Scientist: The target is a Fis family transcriptional regulator from Gammaproteobacteria: MRKTDRKIDNELRLKLTEVCEQALKDITGFQWLTHLVNYEDFPNSLMVVCVFDTNENLKNYLQSDDSQALISLIQAEFKTMDIKLKRLGDHIAYDSEENCNQYHNGNWALRLG

The starting binder is a nanobody: EVQLVESGGGLVQPGGSLRLSCAASGFLLFDIPWIGWVRRAPGKGEELVAYINTQTGGTDYADSVKGRFTISADISKNTAYLQMNSLRVEDTAVYYCAKAEGYSYKPSGHWGQGTLVTVSS

Predicted complex (target, then binder):
């Protein structure tokens, strides 16, 4: 990983921590998030994976009137980083601890791959 | 073994309709961010025709097919669909189902063997 890629990665981690802290206050069942990126194709390869505790809470969130809350929080932080993506919602994925436990025995490194 | 199997192609007259199916096995559609359709027409490169976010239902389409094609997914059947209406001769192509590799931005990693759609009078 290049020196400039590490700087971007560190800034992403800091900014997305702000999102995580707010989401923990606002969103029932939200647990944590992480980013995945191939810096050879930045920012187009950037994905933010938002993890909920259960599939029920995730489904309820996605079906709720507030289903854009995580996208909005992430968009605000990416704006401060001058990250321009055609459609941010395409760069956000959702998952759950329930799924990781069921399909990967709780091993997030394997599941995120 | 991860597999994508396309079906539903065939010969159809202009103005007609076809419904393509992509049956997935070895993984769950809900577990990937995107599945979609890519086509290769004679004398042209690859074109990403449509894709769907399987978690949110969000969709996107190439300008050339907007208003005529509709992508959908049935999570319970682990199958994606492309409804193609008002078909034109220029829609003639081999259509491939494509999925994201892991948490990729767009369907880009794994393709099926394709299904031929021929639109001619």
């Amino acid at each position: 990983m290049r020196k400039t890629d590490r700087k971007i990665d560190n800034e992403l981690r800091l900014k997305l921590t702000e999102v995580c802290e707010q989401a923990l206050k606002d969103i029932t069942g939200f647990q944590w998030l992480t980013h995945l990126v191939n810096y050879e194709d930045f920012p187009n390869s950037l994905m933010v994976v938002c993890v909920f505790d259960t599939n029920e809470n995730l489904k309820n969130y996605l079906q709720s009137d507030d289903s854009q809350a995580l996208i909005s929080l992430i968009q605000a932080e990416f704006k401060t980083m001058d990250i321009k993506l055609k459609r941010l919602g395409d760069h956000i994925a959702y998952d759950s601890e329930e799924n990781c436990n069921q399909y990967h025995n709780g091993n997030w490194a394997l599941r995120l791959g | 073994e991860v597999q994508l199997v396309e079906s539903g192609g065939g010969l159809v007259q202009p103005g007609g309709s076809l419904r393509l199916s992509c049956a997935a096995s070895g993984f769950l559609l809900f577990d990937i961010p995107w599945i979609g359709w890519v086509r290769r027409a004679p004398g042209k490169g690859e074109e990403l025709v449509a894709y769907i976010n399987t978690q949110t239902g969000g969709t996107d389409y190439a300008d050339s097919v907007k208003g005529r094609f509709t992508i959908s997914a049935d999570i319970s059947k682990n199958t994606a669909y492309l409804q193609m209406n008002s078909l034109r001769v220029e829609d003639t192509a081999v259509y491939y189902c494509a999925k994201a590799e892991g948490y990729s931005y767009k369907p880009s990693g794994h393709w099926g063997q394709g299904t031929l759609v021929t639109v001619s009078s």

Where does it sit?

Colleague: It covers the target's strand residues M47, V49 and A93 to D95, bordered by helix residues such as L58, D90, N99 and L112 and by loop residue R87. The complexes are computed models, and every binding outcome is predicted from them rather than measured. Numbering runs sequentially along each chain, without an antibody scheme.

Scientist: Is the binder edit T59E harmful or helpful to the complex?

Colleague: Neither; it is predicted to be roughly neutral, so the start remains our baseline. This CDR2 residue hydrogen-bonds to target R87 through its backbone, which glutamate also does, probably explaining the tolerance. Elsewhere, binder Y105 gains contact with target S45, while binder F30 leaves target L58.

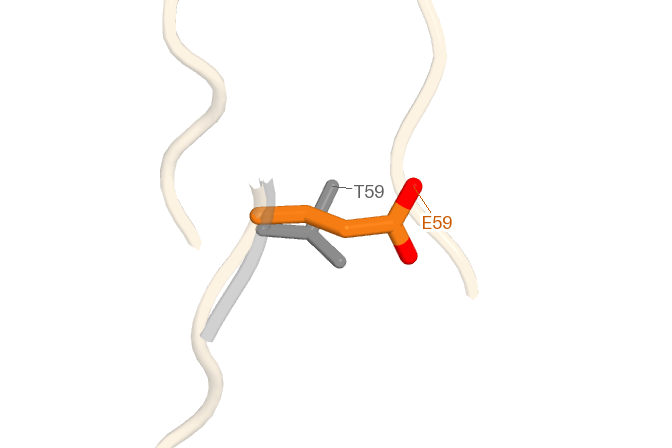
T59E, with no target residue near enough to draw; close-ups show old side chains in gray, new ones in orange and target residues in blue. Throughout, dashed lines are the polar contacts of just the one model drawn; the discussion ignores those that don't recur across predictions.

Scientist: Would dropping Q55F from the panel mean missing a better binder?

Colleague: No, drop it; predicted binding declines. Q55 in CDR2 lies against target Y94 and hydrogen-bonds to its backbone. Phenylalanine cannot make that bond, a possible cause, though this candidate has no reliable pose to inspect.

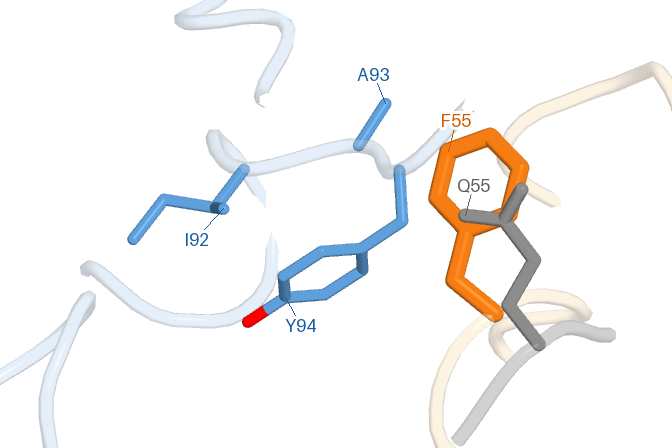
Q55F laid onto the baseline pose, beside target I92, A93 and Y94.

Scientist: Sort Y105G into one of three bins: stronger binder, weaker binder, or no change.

Colleague: No real change is predicted, and the baseline stays. Y105 in CDR3 rests against target M47, D90 and H91, whereas glycine makes no lasting contact. The contacts don't explain why that loss costs so little.

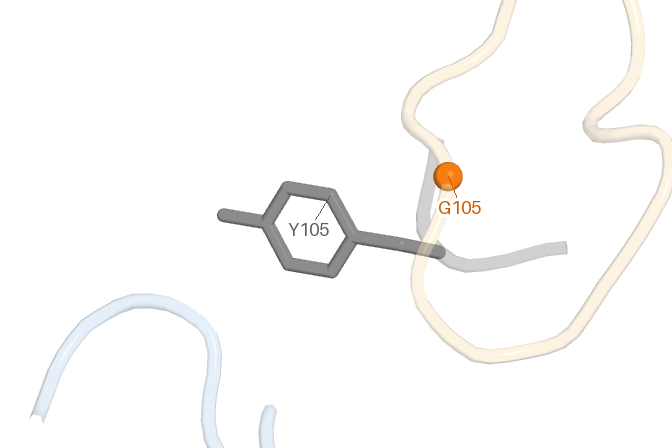
Y105G, with the old binder laid onto the new pose and no target residue near enough to draw.

Scientist: Does F30W help or harm?

Colleague: It helps in the prediction and joins the baseline. F30 in CDR1 touches target L58, yet the larger tryptophan has no consistent partner. Binder Y105 gains packing against target N44 and S45, so the benefit may be indirect.

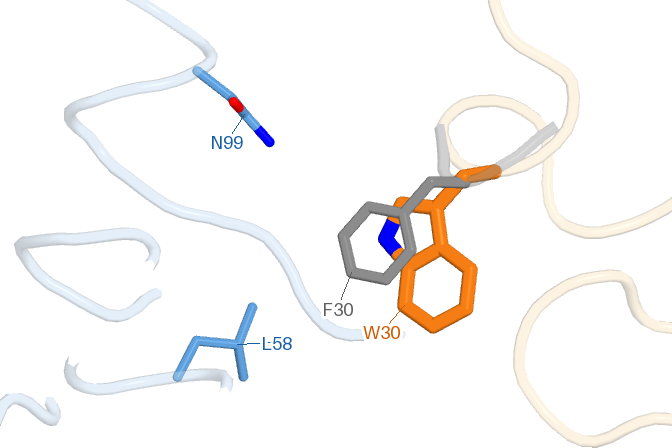
F30W with target L58 and N99.

Scientist: Suppose I drop W34F. Do I miss a better binder?

Colleague: No, modelled binding is weaker. W34 in CDR1 lies against target D90, and phenylalanine touches both D90 and M47. Binder D31 trades a salt bridge with target R111 for a hydrogen bond to target N99, binder Y51 gains a bond to D90, and binder Y105 loses its new packing. With such mixed changes, no single cause stands out.

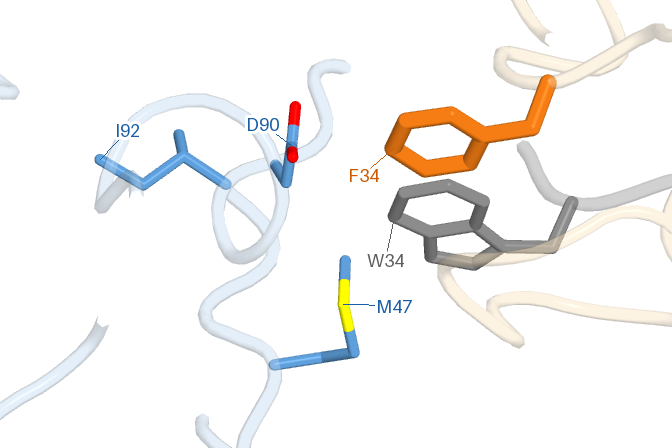
W34F with target M47, D90 and I92.

Scientist: Which bin for binder Y103I: stronger, weaker or unchanged?

Colleague: Far weaker, by prediction. This CDR3 tyrosine nestles against target V49, A93, D95 and L112, hydrogen-bonds to D95, and pairs backbone to backbone with L112. The isoleucine candidate cannot be placed reliably. A short, branched side chain probably replaces neither the ring's reach nor its hydroxyl.

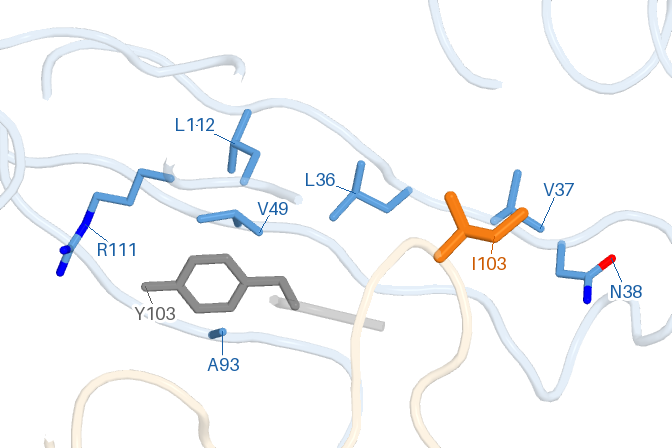
Y103I laid onto the baseline pose, among target residues including L36, V49, A93 and L112.

Scientist: Is W34Y harmful or helpful?

Colleague: Very harmful, the prediction says. Tryptophan's packing against target D90 gives way to an uncertain pose. Since phenylalanine also falls short, the broad indole ring may matter, though the contacts don't show why tyrosine costs more.

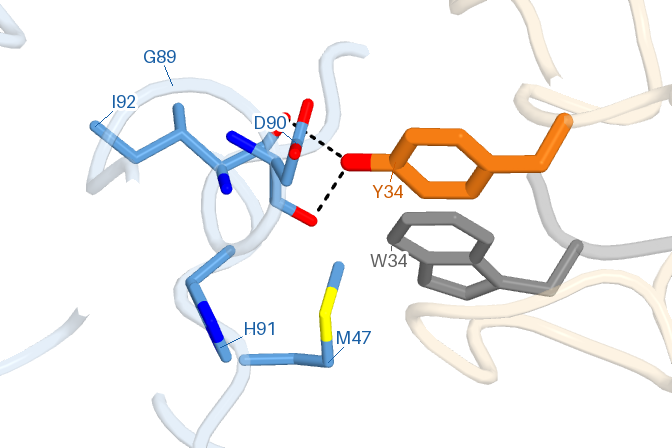
W34Y with target M47 and G89 to I92.

Scientist: If T59W leaves the panel, does a better binder go with it?

Colleague: No, binding is expected to decline. The backbone hydrogen bond to target R87 disappears, and tryptophan only grazes that residue. Binder D31 also loses target R111, and binder Y105 loses target N44 and S45. Glutamate preserves the backbone bond, so tryptophan's bulk may be what disturbs it.

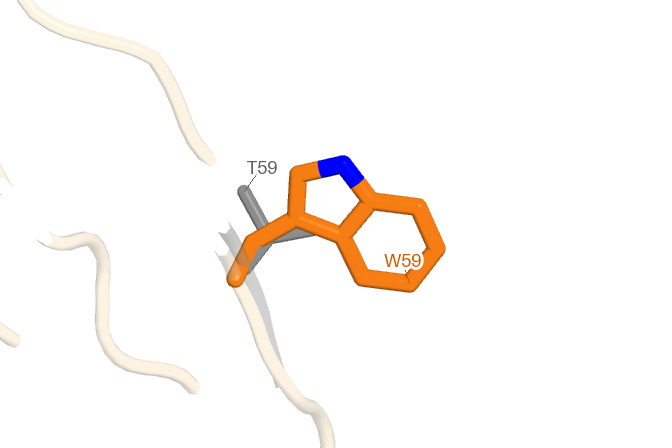
T59W, with the old binder laid onto the new pose and no target residue within drawing range.

Scientist: How would you sort binder Y103L?

Colleague: As a far weaker predicted binder. There is no dependable pose to compare with tyrosine's packing around target V49, A93 and L112. Leucine is hydrophobic but, like isoleucine, lacks a ring and cannot bond to target D95, suggesting that hydrophobicity alone is insufficient.

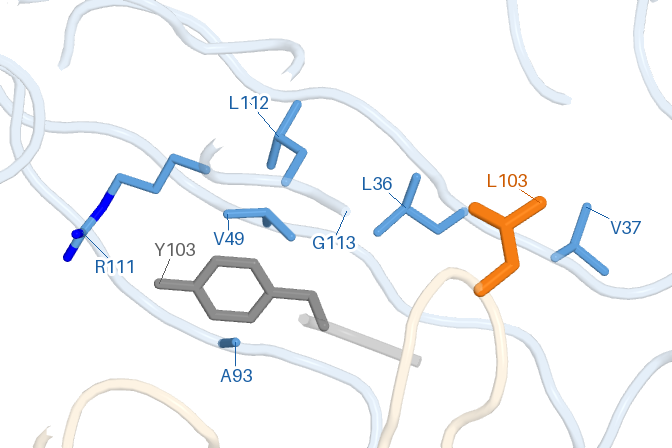
Y103L laid onto the baseline pose, near target residues including L36, V49, A93 and L112.

Scientist: With W30 in place, does Y105G help or harm?

Colleague: It harms predicted binding this time. Binder Y105 now lies across target N44, S45, M47 and H91, and with glycine the pose becomes uncertain. The same edit is roughly neutral in the starting binder, so this ring's value seems to depend on its surroundings.

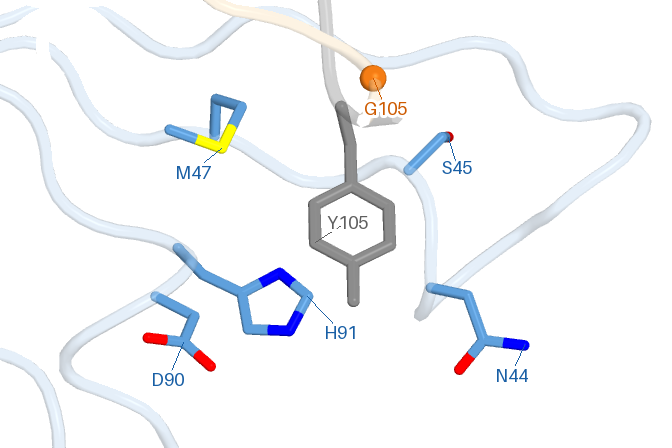
Y105G with target N44, S45, M47, D90 and H91.

Scientist: Would I miss a better binder by dropping G58F?

Colleague: No, computed binding declines. G58 in CDR2 just brushes target R87 and D90, and the phenylalanine candidate has no trustworthy placement. A ring might crowd that spot, or the loop might need glycine's flexibility.

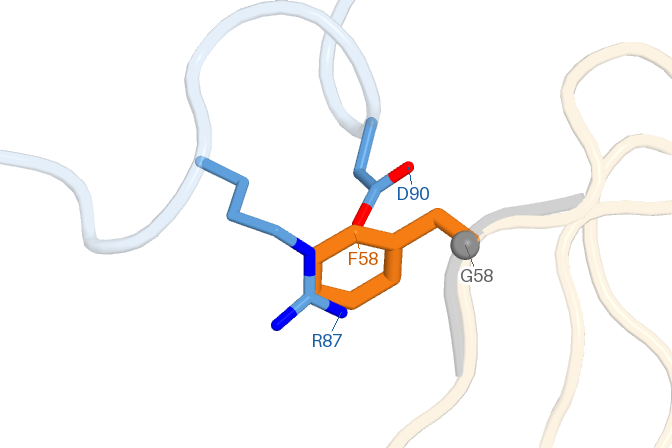
G58F laid onto the baseline pose, beside target R87 and D90.

Scientist: Stronger, weaker or no change for P107L?

Colleague: Stronger in the prediction, so it is carried forward with W30. Neither residue at this CDR3 position holds onto the target, but the pose shifts. Binder W30 gains packing against target K59, while binder D31 and Y51 gain hydrogen bonds to the target's own Y103 and D90, respectively. Binder D31 and D60 lose salt bridges to target R111 and K86, and binder Q55 loses its bond to target Y94. Removing proline's constraint may let the loop settle differently.

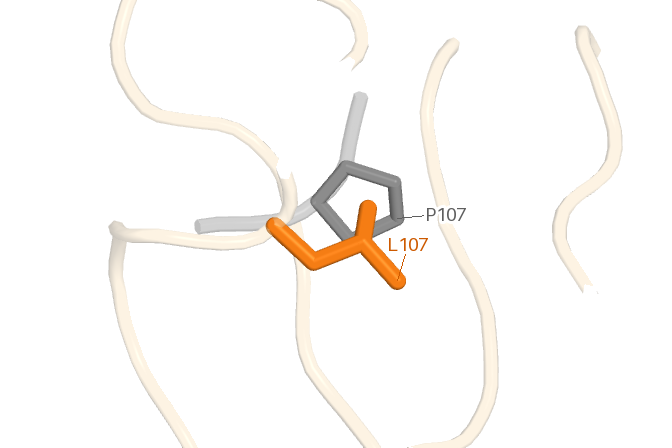
P107L, with the old binder laid onto the new pose and no target residue close enough to show.

Scientist: Is P33N harmful or helpful to the complex?

Colleague: Helpful, as modelled, and it enters the baseline. Proline at this CDR1 position has no stable partner, whereas asparagine hydrogen-bonds to the backbone of target Y94. An amide suits exposed strand backbone, which plausibly explains the gain. Binder D31 also gains a bond to target N99, while binder Q55 leaves target L62.

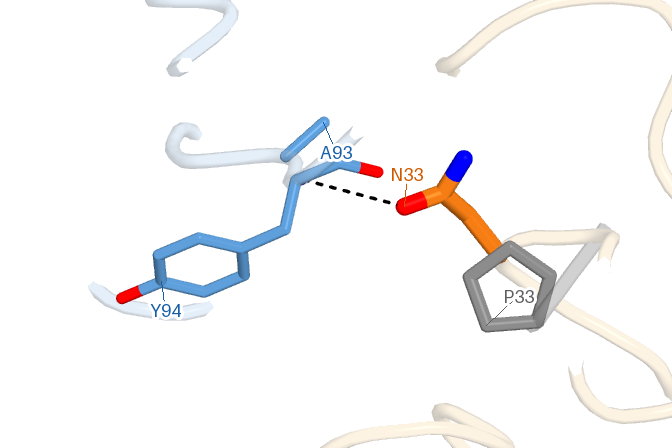
P33N with target A93 and Y94.

Scientist: Say I drop Y105R. Am I losing a better binder?

Colleague: No, predicted binding falls. Arginine keeps tyrosine's packing against target D90 and adds a salt bridge to it. However, binder W34 and Y51 both lose their contacts with D90, including Y51's hydrogen bond. The new charge pair seems to displace more than it contributes.

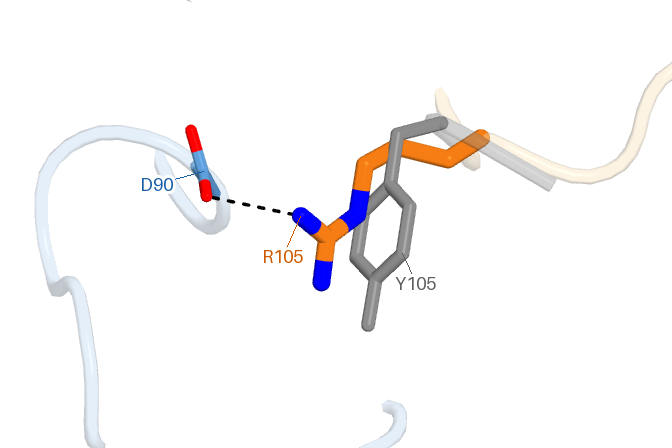
Y105R with target D90.

Scientist: Which bin does T56A belong in?

Colleague: No change, near enough, in the prediction, so the baseline keeps threonine. T56 in CDR2 leans on target Y94, while alanine only skims Y94 and L62. That packing apparently contributes little.

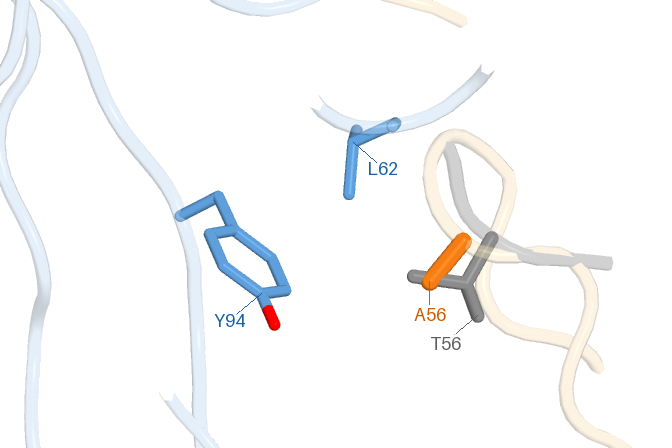
T56A with target L62 and Y94.

Scientist: Does Y51Q help the complex or harm it?

Colleague: It is predicted to harm it greatly. Y51 in CDR2 presses against target D90 and hydrogen-bonds to it, while glutamine makes no persistent contact. Binder N33 also loses its bond to target Y94, and binder D60 its packing against target R87. The rigid ring probably holds a donor where the shorter, more flexible glutamine cannot.

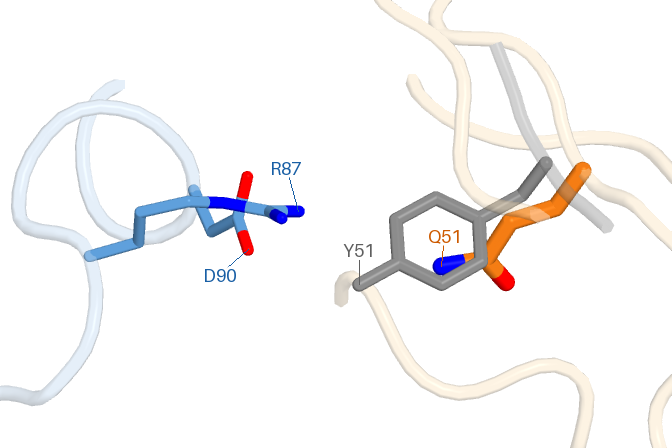
Y51Q with target R87 and D90.

Scientist: On this baseline, would dropping W34Y cost me a better binder?

Colleague: No, modelled binding declines again. Tryptophan's packing against target D90 dwindles to glancing contact with G89 and D90. Binder D31 and N33 also lose their bonds to target N99 and Y94, suggesting that tryptophan helps position its CDR1 neighbors.

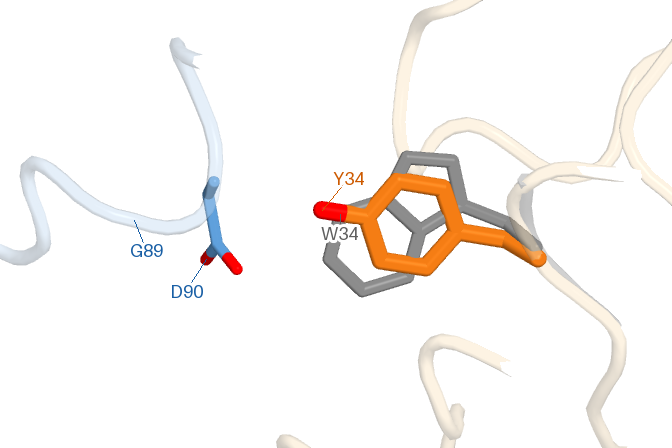
W34Y with target G89 and D90.

Scientist: Sort D31T for me: stronger, weaker or unchanged?

Colleague: Weaker, by prediction. D31 in CDR1 hydrogen-bonds to target N99 and Y103. Threonine touches both but bonds to neither, so the carboxylate's ability to accept hydrogen bonds probably matters more than mere contact.

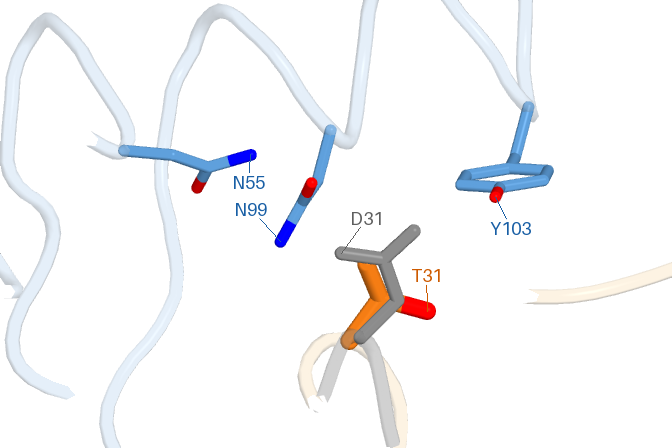
D31T with target N55, N99 and Y103.

Scientist: Is binder Y103E harmful or helpful?

Colleague: Severely harmful to predicted binding. Tyrosine fits against target L36, V49, A93, D95 and L112 and bonds to D95, while the glutamate candidate has no credible pose. A negative charge would likely suit neither the hydrophobic residues nor the nearby aspartate.

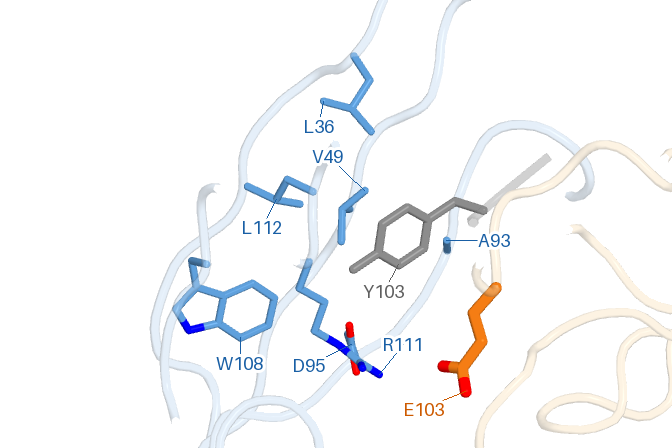
Y103E laid onto the baseline pose, among target residues including L36, V49, A93, D95 and L112.

Scientist: Which candidate ranks best overall?

Colleague: The one combining F30W, P33N and P107L. It is predicted to bind far better than the start, with a confidently modelled interface in which binder W30 lies against target N55, L58 and K59.

Its sequence is: EVQLVESGGGLVQPGGSLRLSCAASGFLLWDINWIGWVRRAPGKGEELVAYINTQTGGTDYADSVKGRFTISADISKNTAYLQMNSLRVEDTAVYYCAKAEGYSYKLSGHWGQGTLVTVSS

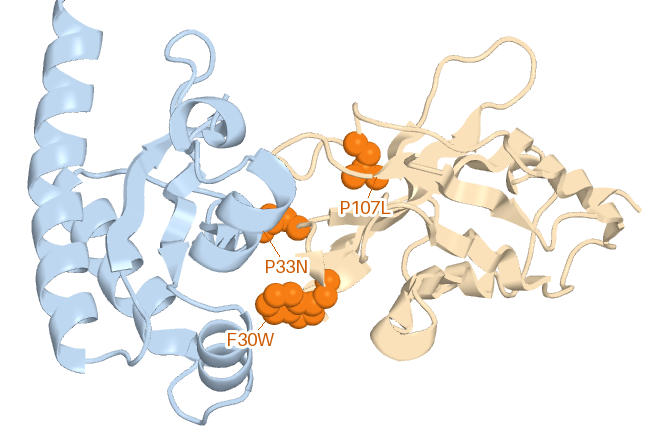
The whole final complex, with the target pale blue, the binder pale orange and the side chains changed by F30W, P33N and P107L as orange spheres.

Scientist: So what does this target want from a binder?

Colleague: The predictions favor tyrosine at binder position 103, covering the hydrophobic patch and bonding to target D95, and binder Y51 and W34 gathered around target D90. In CDR1 they favor tryptophan at 30, aspartate at 31 for target N99 and Y103, and asparagine at 33 for the backbone of target Y94. Target R87 is met by the backbone of binder 59 and a salt bridge from binder D60. Leucine is preferred over proline at binder 107, apparently through the pose.

On the binder, they tolerate alanine at 56 and glutamate at 59, while tyrosine remains the safer choice at 105. They argue against aliphatic or acidic residues at 103, smaller rings at 34, glutamine at 51, bulky aromatics at 55, 58 and 59, and a new salt bridge that displaces the existing partners of target D90.